# Refining a minibinder against a histidine phosphatase family protein

The target is a histidine phosphatase family protein from a Bdellovibrionales bacterium.

Target sequence: MGTKYLHLVRHGQYIMDKDQKKYGQLTTLGRFQARRTGKRLNEYAISVVHVSTMIRAQETGEIVLDGLNSVKWRNSSLLIEGIPQFPKELIKRQKLEKSKIREAKQRMDSAFKKFFNPYKGKGERHEVLVCHGNIIRYLVAKSIEVDTSKWINFDIFQCSISTVAIEPDGKRRLLTFGEIGHIPIKKRTFL

Starting binder: DVIERLEKRAEDYGAEVYEDDGYIYIVFTDPENGDYQIYQYFYEDLEDYSDEELDDLLDKIFNR

Structure prediction before any mutation:
């Protein structure tokens, strides 16, 4: 019986000021958050960490990996951030490019197909996805077959952990969403 | 009008502001990959914000 556990990690707090040279790099607080998440994930026998190619996810993944033993690293551009769905009226107001939203959804659907498949081996398998707030909310909604157009109505803290269990027959369960107990209350951020 | 005040201030950060169905959205283009990032707030949560509180919100979003 081979259950696969996907642990989706939102990257840590990062420098969002477009005018700063270090845009996309983690803040000091974001690095602290990532260290705490790595420590929490070390309670599992993690086989592989899949990491979005964006700077903030890369830095989060590096710190998380430092807290784990003998874990493979895999980059994936399928895990980059975007807006997969947005209300039609707001798209029509000309400030959002329809093609970018369509491309983000297609990319996230491809990420789902690639990562949310059953494990064929024996025993438990634990894999980590280090990525972003929007894609995590979208993938989680998709994994349990709820209306993905409502992804924006969920929220998760930076460096939270959301875990989906995938059974050999393809059935999926959301075990935790936005687990954050490993980070002190005053250190939790959405931004 | 909180939307007008927020729009004016958000321009300094290269962000756009939308209001719809009781929500306020703050949207900007991620300079790393050219994709959108978006933050959602209830209109009522921001409605009575002072200009200073709006600046604090934007500073927090953009980590300044």
């Amino acid at each position: 019986m081979g259950t696969k556990y996907l642990h989706l990690v939102r990257h840590g707090q990062y420098i969002m000021d477009k005018d700063q040279k270090k845009y996309g790099q983690l803040t000091t607080l974001g690095r602290f958050q990532a260290r705490r998440t790595g420590k929490r994930l070390n309670e599992y026998a993690i086989s592989v960490v899949h990491v979005s190619t964006m700077i903030r996810a890369q830095e989060t993944g590096e710190i998380v990996l430092d807290g784990l033993n003998s874990v493979k690293w895999r980059n994936s551009s399928l895990l980059i951030e975007g807006i997969p769905q947005f209300p039609k009226e707001l798209i029509k107001r000309q400030k959002l490019e329809k093609s970018k939203i369509r491309e983000a959804k297609q990319r996230m659907d491809s990420a789902f197909k690639k990562f949310f498949n059953p494990y064929k081996g024996k025993g438990e398998r634990h894999e980590v996805l280090v990525c972003h707030g929007n894609i995590i909310r979208y993938l989680v909604a998709k994994s349990i077959e709820v209306d993905t157009s409502k992804w924006i109505n969920f929220d998760i803290f930076q460096c939270s952990i959301s875990t989906v269990a995938i059974e050999p027959d393809g059935k999926r369960r959301l075990l935790t969403f936005g687990e954050i107990g490993h980070i002190p209350i005053k250190k939790r951020t959405f931004l | 009008d909180v939307i007008e005040r927020l729009e004016k201030r958000a321009e300094d950060y290269g962000a756009e502001v939308y209001e719809d169905d009781g929500y306020i959205y703050i949207v900007f283009t991620d300079p790393e990959n050219g994709d959108y990032q978006i933050y959602q707030y209830f209109y009522e949560d921001l409605e009575d914000y002072s200009d200073e509180e709006l600046d604090d919100l934007l500073d927090k979003i953009f980590n300044r």

Every structure and binding effect described here is computed, and none has been measured.

## Round 1: Y13I/D30N

When you put Y13I/D30N into the binder, predicted affinity for the target falls. In the baseline (the best design so far), D30 on binder strand 2 forms a salt bridge with target R56 and a hydrogen bond with target Y23. Binder Y13, on helix 1, only grazes target K18.

Asparagine can still hydrogen-bond but has no charge to pair with arginine, which makes D30N the likelier cause. The variant cannot be placed reliably on the target, so its contacts are unknown. The starting design remains the baseline.

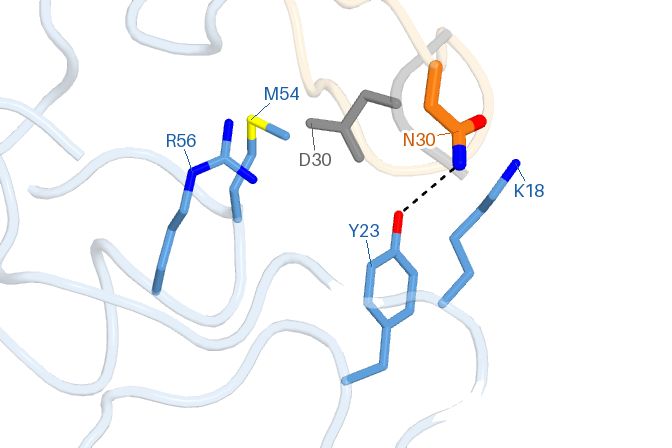
D30N near target K18, Y23, M54 and R56, with the old side chain in gray, the new one in orange and target residues in blue. Only one of the repeated predictions is pictured each time, with dashes for its possible hydrogen bonds; the description keeps to bonds found in a majority of the models.

## Round 2: D20Y/Y25D

The D20Y/Y25D variant looks like a far worse binder than the baseline in the model. Binder D20, on strand 1, rests against target L90, close to the like-charged E89. Binder Y25, on strand 2, covers target F86, L90 and I152.

Removing the repulsion could help, but Y25D puts a small, charged group where an aromatic ring meets a hydrophobic patch. That plausibly outweighs any benefit, though no dependable pose emerges to confirm it. Both substitutions are dropped.

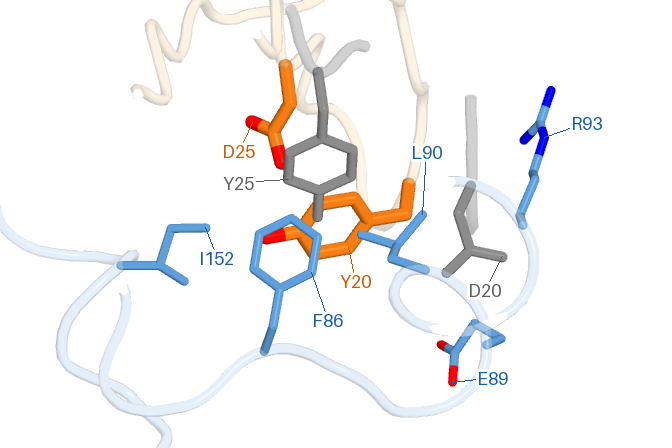
Y25D and D20Y near target F86, E89, L90, R93 and I152.

## Round 3: E32L/F62E

With E32L/F62E, the variant is predicted to be a far worse binder than the baseline. Binder E32, in the loop after strand 2, lies against target M54 and I55 and hydrogen-bonds to the I55 backbone. Binder F62, on helix 3, touches target M16 and pairs its backbone with that of target D17.

Leucine has no side-chain atoms that can hydrogen-bond, and glutamate is a poor partner for methionine. Either could explain the loss, and the variant's pose is too uncertain to choose between them. The baseline stays.

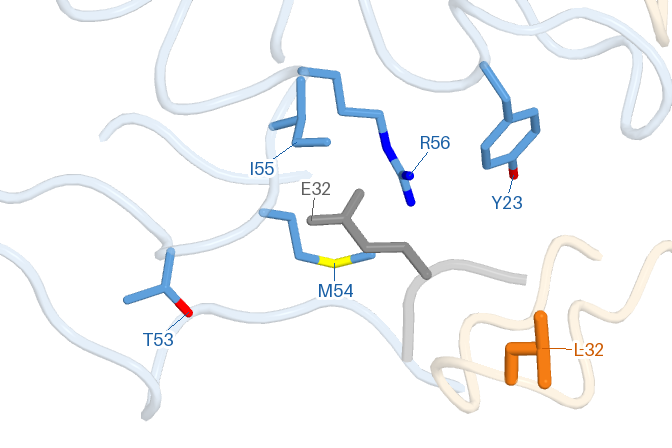
E32L, with the variant laid onto the earlier design's pose, near target Y23, T53, M54, I55 and R56.

## Round 4: V17A/Y39F

The computed binding verdict on V17A/Y39F is steady. Binder position 17, on strand 1, has no lasting target contact with either side chain. On strand 3, F39 meets target M16 and L191 just as Y39 does, suggesting that the hydroxyl is dispensable.

Elsewhere, binder F28 gains contact with target K18, while binder N63 loses its hydrogen bond to the target Y14 backbone. With no clear gain, neither substitution is kept.

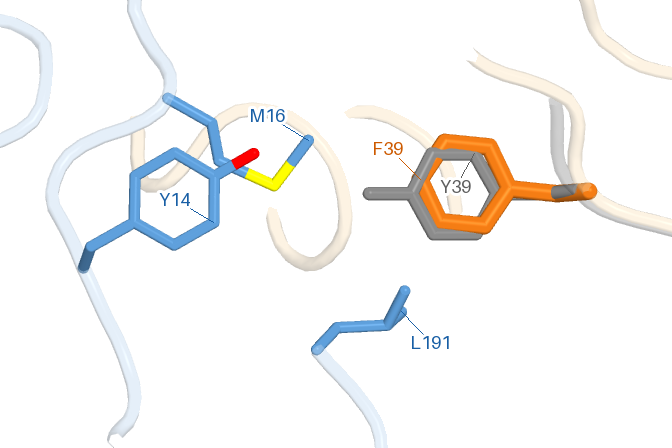
Y39F near target Y14, M16 and L191.

## Round 5: I61F/R64M

After I61F/R64M, predicted binding is essentially unchanged. On binder helix 3, the larger F61 keeps the contact with target L191 and also reaches target M16. At the binder's C-terminus, M64 gives up arginine's salt bridge with target D17 and merely brushes that residue. Binder N33 also loses a hydrogen bond to the target E81 backbone.

Added packing may offset the polar losses, or none of these contacts may matter much. The baseline is retained.

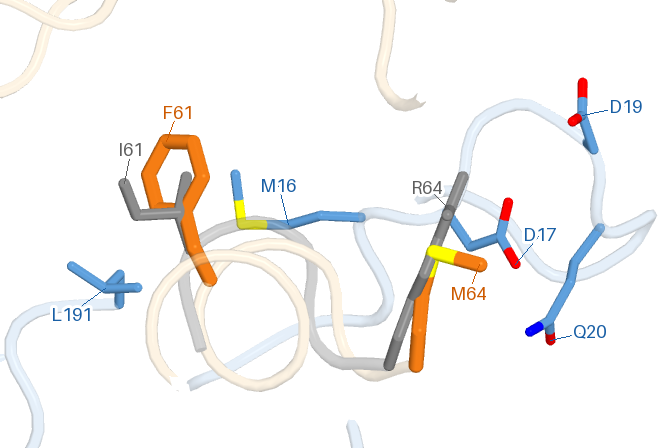
I61F and R64M near target M16, D17, D19, Q20 and L191.

## Round 6: D30L/E32I

On this prediction, D30L/E32I would make binding much weaker. Both binder carboxylates become hydrocarbons, which cannot reproduce D30's bonds to target Y23 and R56 or the hydrogen bond that E32 offers the target I55 backbone.

The model finds no convincing placement. Together with rounds 1 and 3, this suggests that the end of strand 2 and its loop need acidic groups, despite the hydrophobic target M54 and I55 nearby. The variant is discarded.

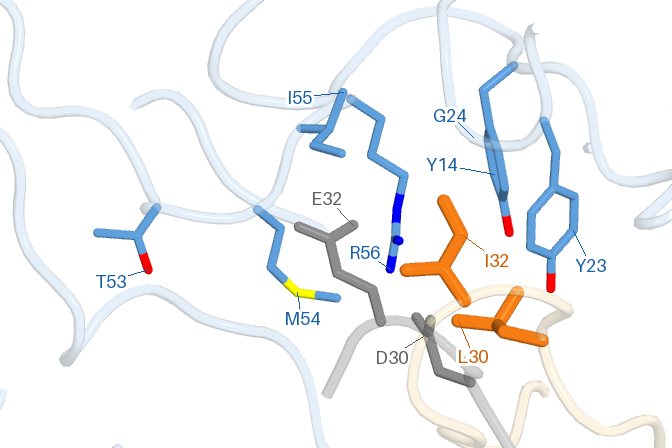
E32I and D30L near target Y14, Y23, T53, M54, I55 and R56.

## Round 7: E19D/F28V

When you put E19D/F28V into the binder, modelled affinity holds. Binder position 19, on strand 1, hydrogen-bonds to target R93 through its backbone, so shortening the side chain leaves the bond intact. On strand 2, V28 still reaches target M16, which binder Q37 now touches too.

A smaller hydrophobic residue seems sufficient at position 28, but the pair offers no advantage and is not carried forward.

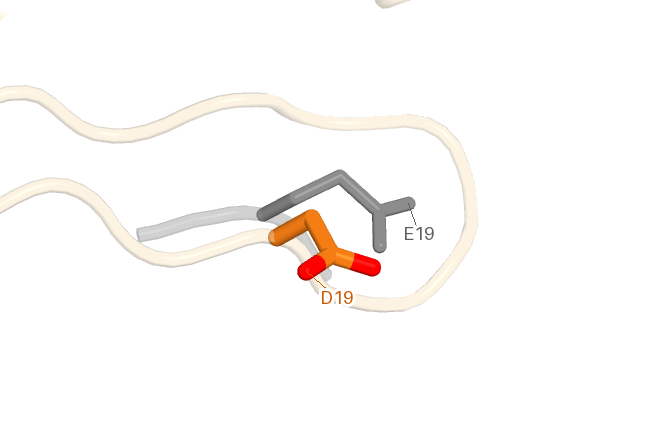
E19D, with no target residue near enough to be drawn.

## Round 8: Y36F/K60R

The Y36F/K60R variant looks, by prediction, like a worse binder than the baseline. Binder Y36, on strand 3, nestles against target I83, L96 and K100 and hydrogen-bonds to the E97 backbone. Binder K60, on helix 3, leans on target L191.

Arginine preserves lysine's charge and long chain, whereas phenylalanine lacks tyrosine's hydroxyl. That points toward Y36F, although the variant has no trustworthy pose to check. The starting design stays in place.

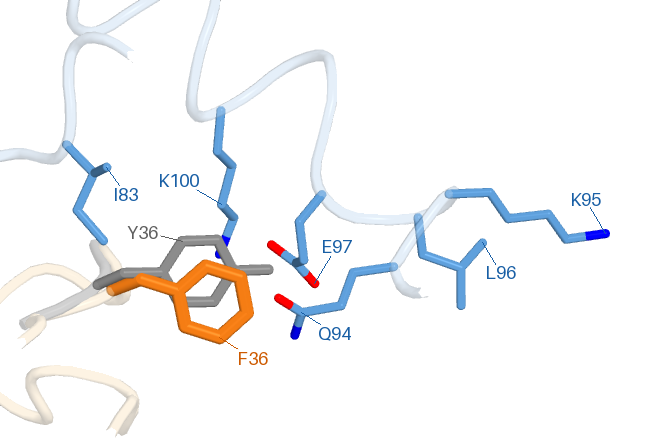
Y36F near target I83, Q94, K95, L96, E97 and K100.

## Round 9: T29E/D35M

Against this target, T29E/D35M is predicted to give a far better binder than the baseline. Binder T29, on strand 2, has no consistent target contact, but E29 forms a salt bridge with target K100, despite lying near target E97. On strand 3, binder D35 contacts target G82 and forms a salt bridge with R107. M35 gives these up and only skims target E81, K100, E103, A104 and R107.

Other contacts shift too. Binder Y18 gains target F86 and L96, and binder R64 gains target Q13. Binder E19 loses its bond to target R93, and binder N33 loses target M54 and E81.

The new salt bridge may help, as may removing an acid near target E81 and E103, but the contacts do not fully explain so large a gain. The pair shares the credit and enters the baseline.

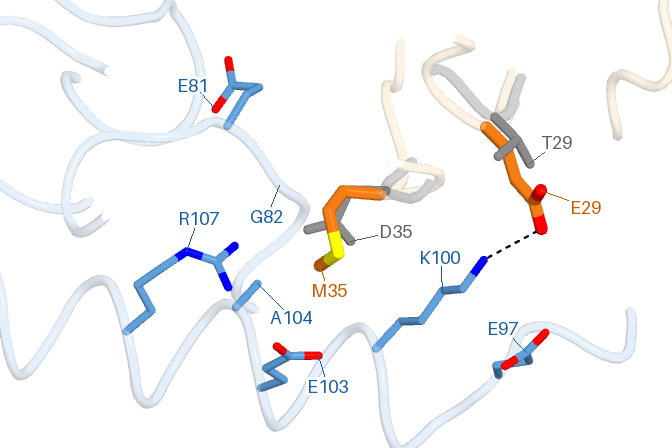
D35M and T29E near target E81, G82, E97, K100, E103, A104 and R107.

## Round 10: Y23L/F62Y

For Y23L/F62Y, the predicted binding verdict is much worse. Binder Y23, on strand 2, only grazes target N153, and L23 has no persistent contact. Binder F62 now lightly touches target M16, D17 and K18, while Y62 makes a backbone-to-backbone hydrogen bond with D17.

These small changes do not account for the drop. The baseline remains T29E/D35M.

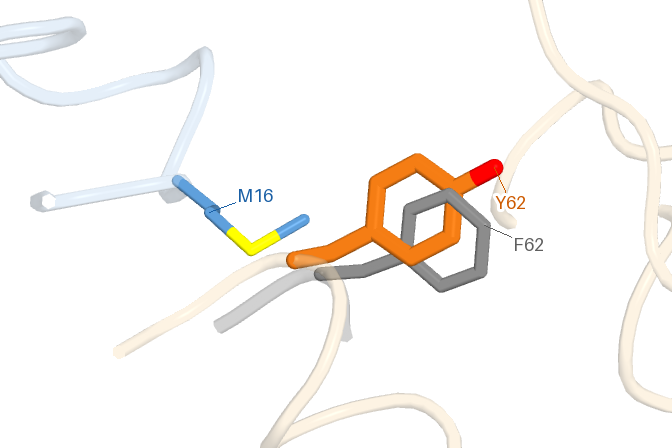
F62Y near target M16.

## Round 11: Y18S/Q40R

After Y18S/Q40R, computed binding improves. On binder strand 1, Y18 spreads across target F86, L90, Q94 and L96. The small S18 keeps only Q94, but hydrogen-bonds to it. Along the same strand, binder E16 gains packing and a backbone hydrogen bond with target Q94, and binder E19 recovers its backbone bond to target R93.

On strand 3, binder R40 keeps glutamine's contact with target I152 and adds hydrogen bonds to the I152 backbone and to N153. Serine may let strand 1 settle closer, while arginine's reach and hydrogen-bond donors suit the other site. Their contributions cannot be separated, and both join the baseline.

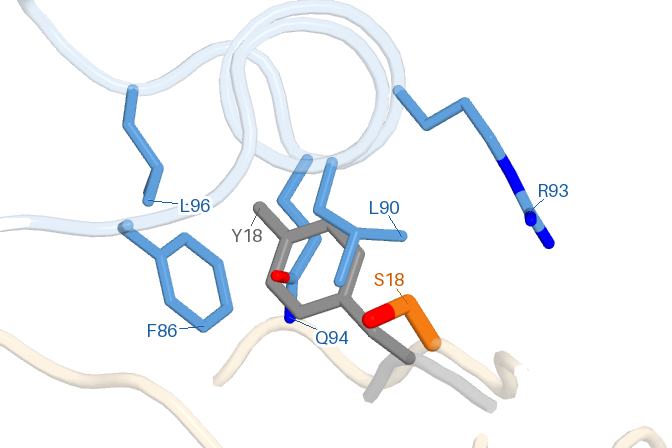
Y18S near target F86, L90, R93, Q94 and L96.

## Round 12: M35Q/Y36F

On this prediction, M35Q/Y36F would weaken binding sharply. Binder Q35, like M35, makes only glancing contacts, including target E81 and R107. Binder F36 still sits against target I83, L96, K100 and I101, and touches E97, but the hydrogen bond to the E97 backbone is gone.

Elsewhere, binder E29 is no longer close to target E97, and binder N63 gains target M16. Binder R64 trades its contacts with target Q13 and Y14 for D17.

This echoes round 8 and suggests that the Y36 hydroxyl matters, although M35Q may contribute. Neither substitution is kept.

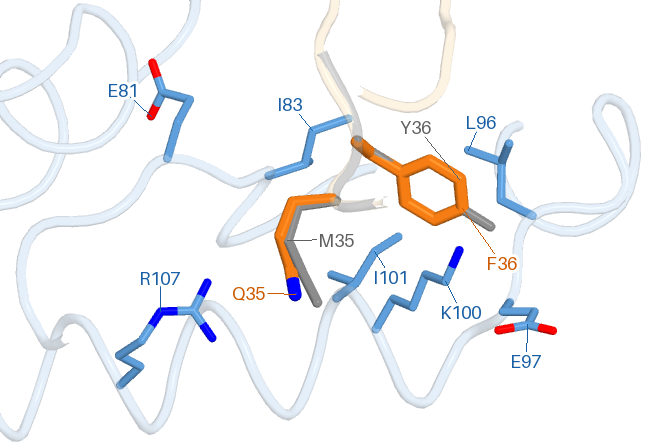
Y36F and M35Q near target E81, I83, L96, E97, K100, I101 and R107.

## Round 13: E16Q/Y39F

With E16Q/Y39F in the binder, predicted affinity holds level. Binder Q16 keeps the packing and backbone hydrogen bond with target Q94, neither of which needs a charge. Binder F39 keeps target L191, consistent with round 4. Binder R64 loses contact with target T27 at little apparent cost, and the baseline is unchanged.

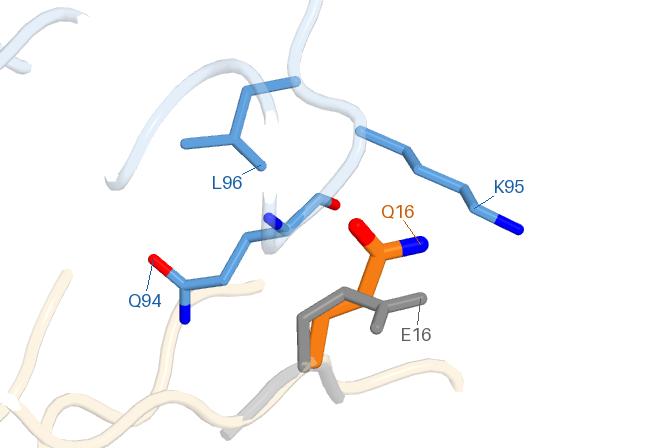
E16Q near target Q94, K95 and L96.

## Round 14: E32L/Y36D

The E32L/Y36D variant is modelled as a far worse binder than the baseline. Leucine again removes the acid that sits by target M54 and I55. Aspartate removes the binder ring that lies among target I83, L96, K100 and I101, and is probably too short to reach the E97 backbone.

No reliable complex is predicted, and either substitution could be responsible. Both are rejected.

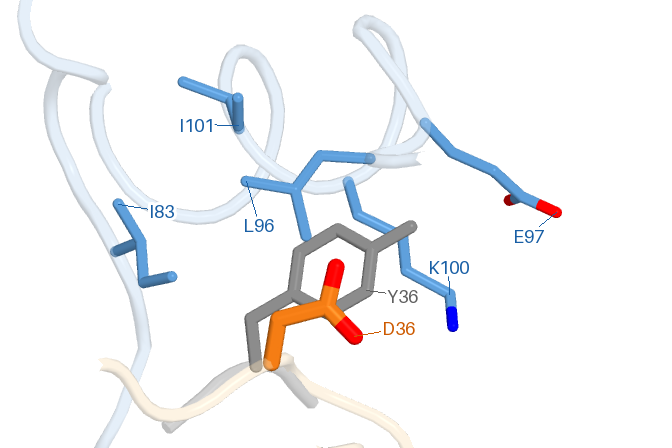
Y36D near target I83, L96, E97, K100 and I101.

## Round 15: G14D/E16Q

The G14D/E16Q variant is expected to bind about as well as the baseline. Binder G14, in the loop before strand 1, has no stable target contact, while D14 forms a salt bridge with target K18. Binder Q16 again preserves the contacts with target Q94.

The extra salt bridge brings no clear gain, perhaps because water competes for charges at the interface's edge. The baseline stands.

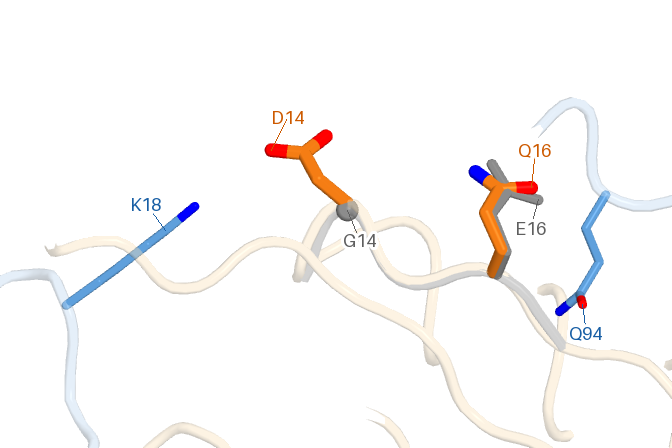
E16Q and G14D near target K18 and Q94.

## The best design

The best design carries Y18S/T29E/D35M/Q40R, from rounds 9 and 11. It is predicted to bind far better than the starting binder, with a confidently modelled interface.

Its sequence: DVIERLEKRAEDYGAEVSEDDGYIYIVFEDPENGMYQIYRYFYEDLEDYSDEELDDLLDKIFNR

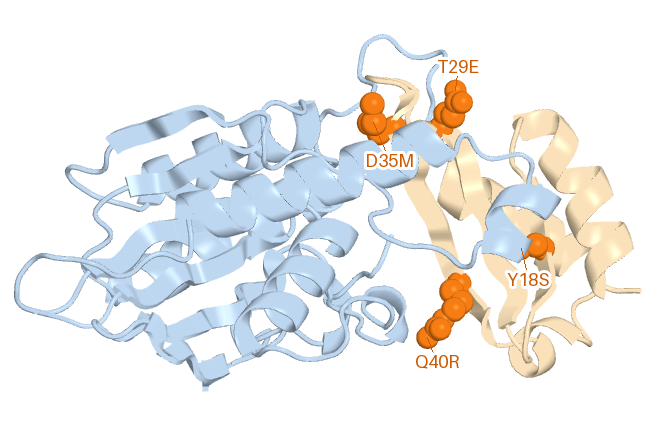
The whole final complex, with the target in pale blue, the binder in pale orange and side chains that differ from the start as orange spheres.

## What this target wants

The predictions favor a binder sheet that combines hydrophobic packing with well-placed polar groups. Because substitutions come in pairs, each single-position preference is an inference.

Binder Y25 and I38 cover the hydrophobic surface around target F86 and I152. Position 36 appears to need tyrosine, with its ring against target I83 and L96 and its hydroxyl available to the E97 backbone. Acids are favored at binder position 30, facing target R56 and Y23, and at 32, beside the target I55 backbone.

The predicted gains come from glutamate at binder position 29, near target K100, together with methionine at 35, and from serine at 18, near target Q94, together with arginine at 40, near target I152 and N153. Binder positions 16, 19, 28 and 39 tolerate the modest changes tried.

The models argue against neutralizing binder D30 or E32, putting an acid at 25 or 36, or removing the Y36 hydroxyl. They also counsel caution at binder positions 23 and 62, and against assuming that an extra salt bridge will strengthen binding.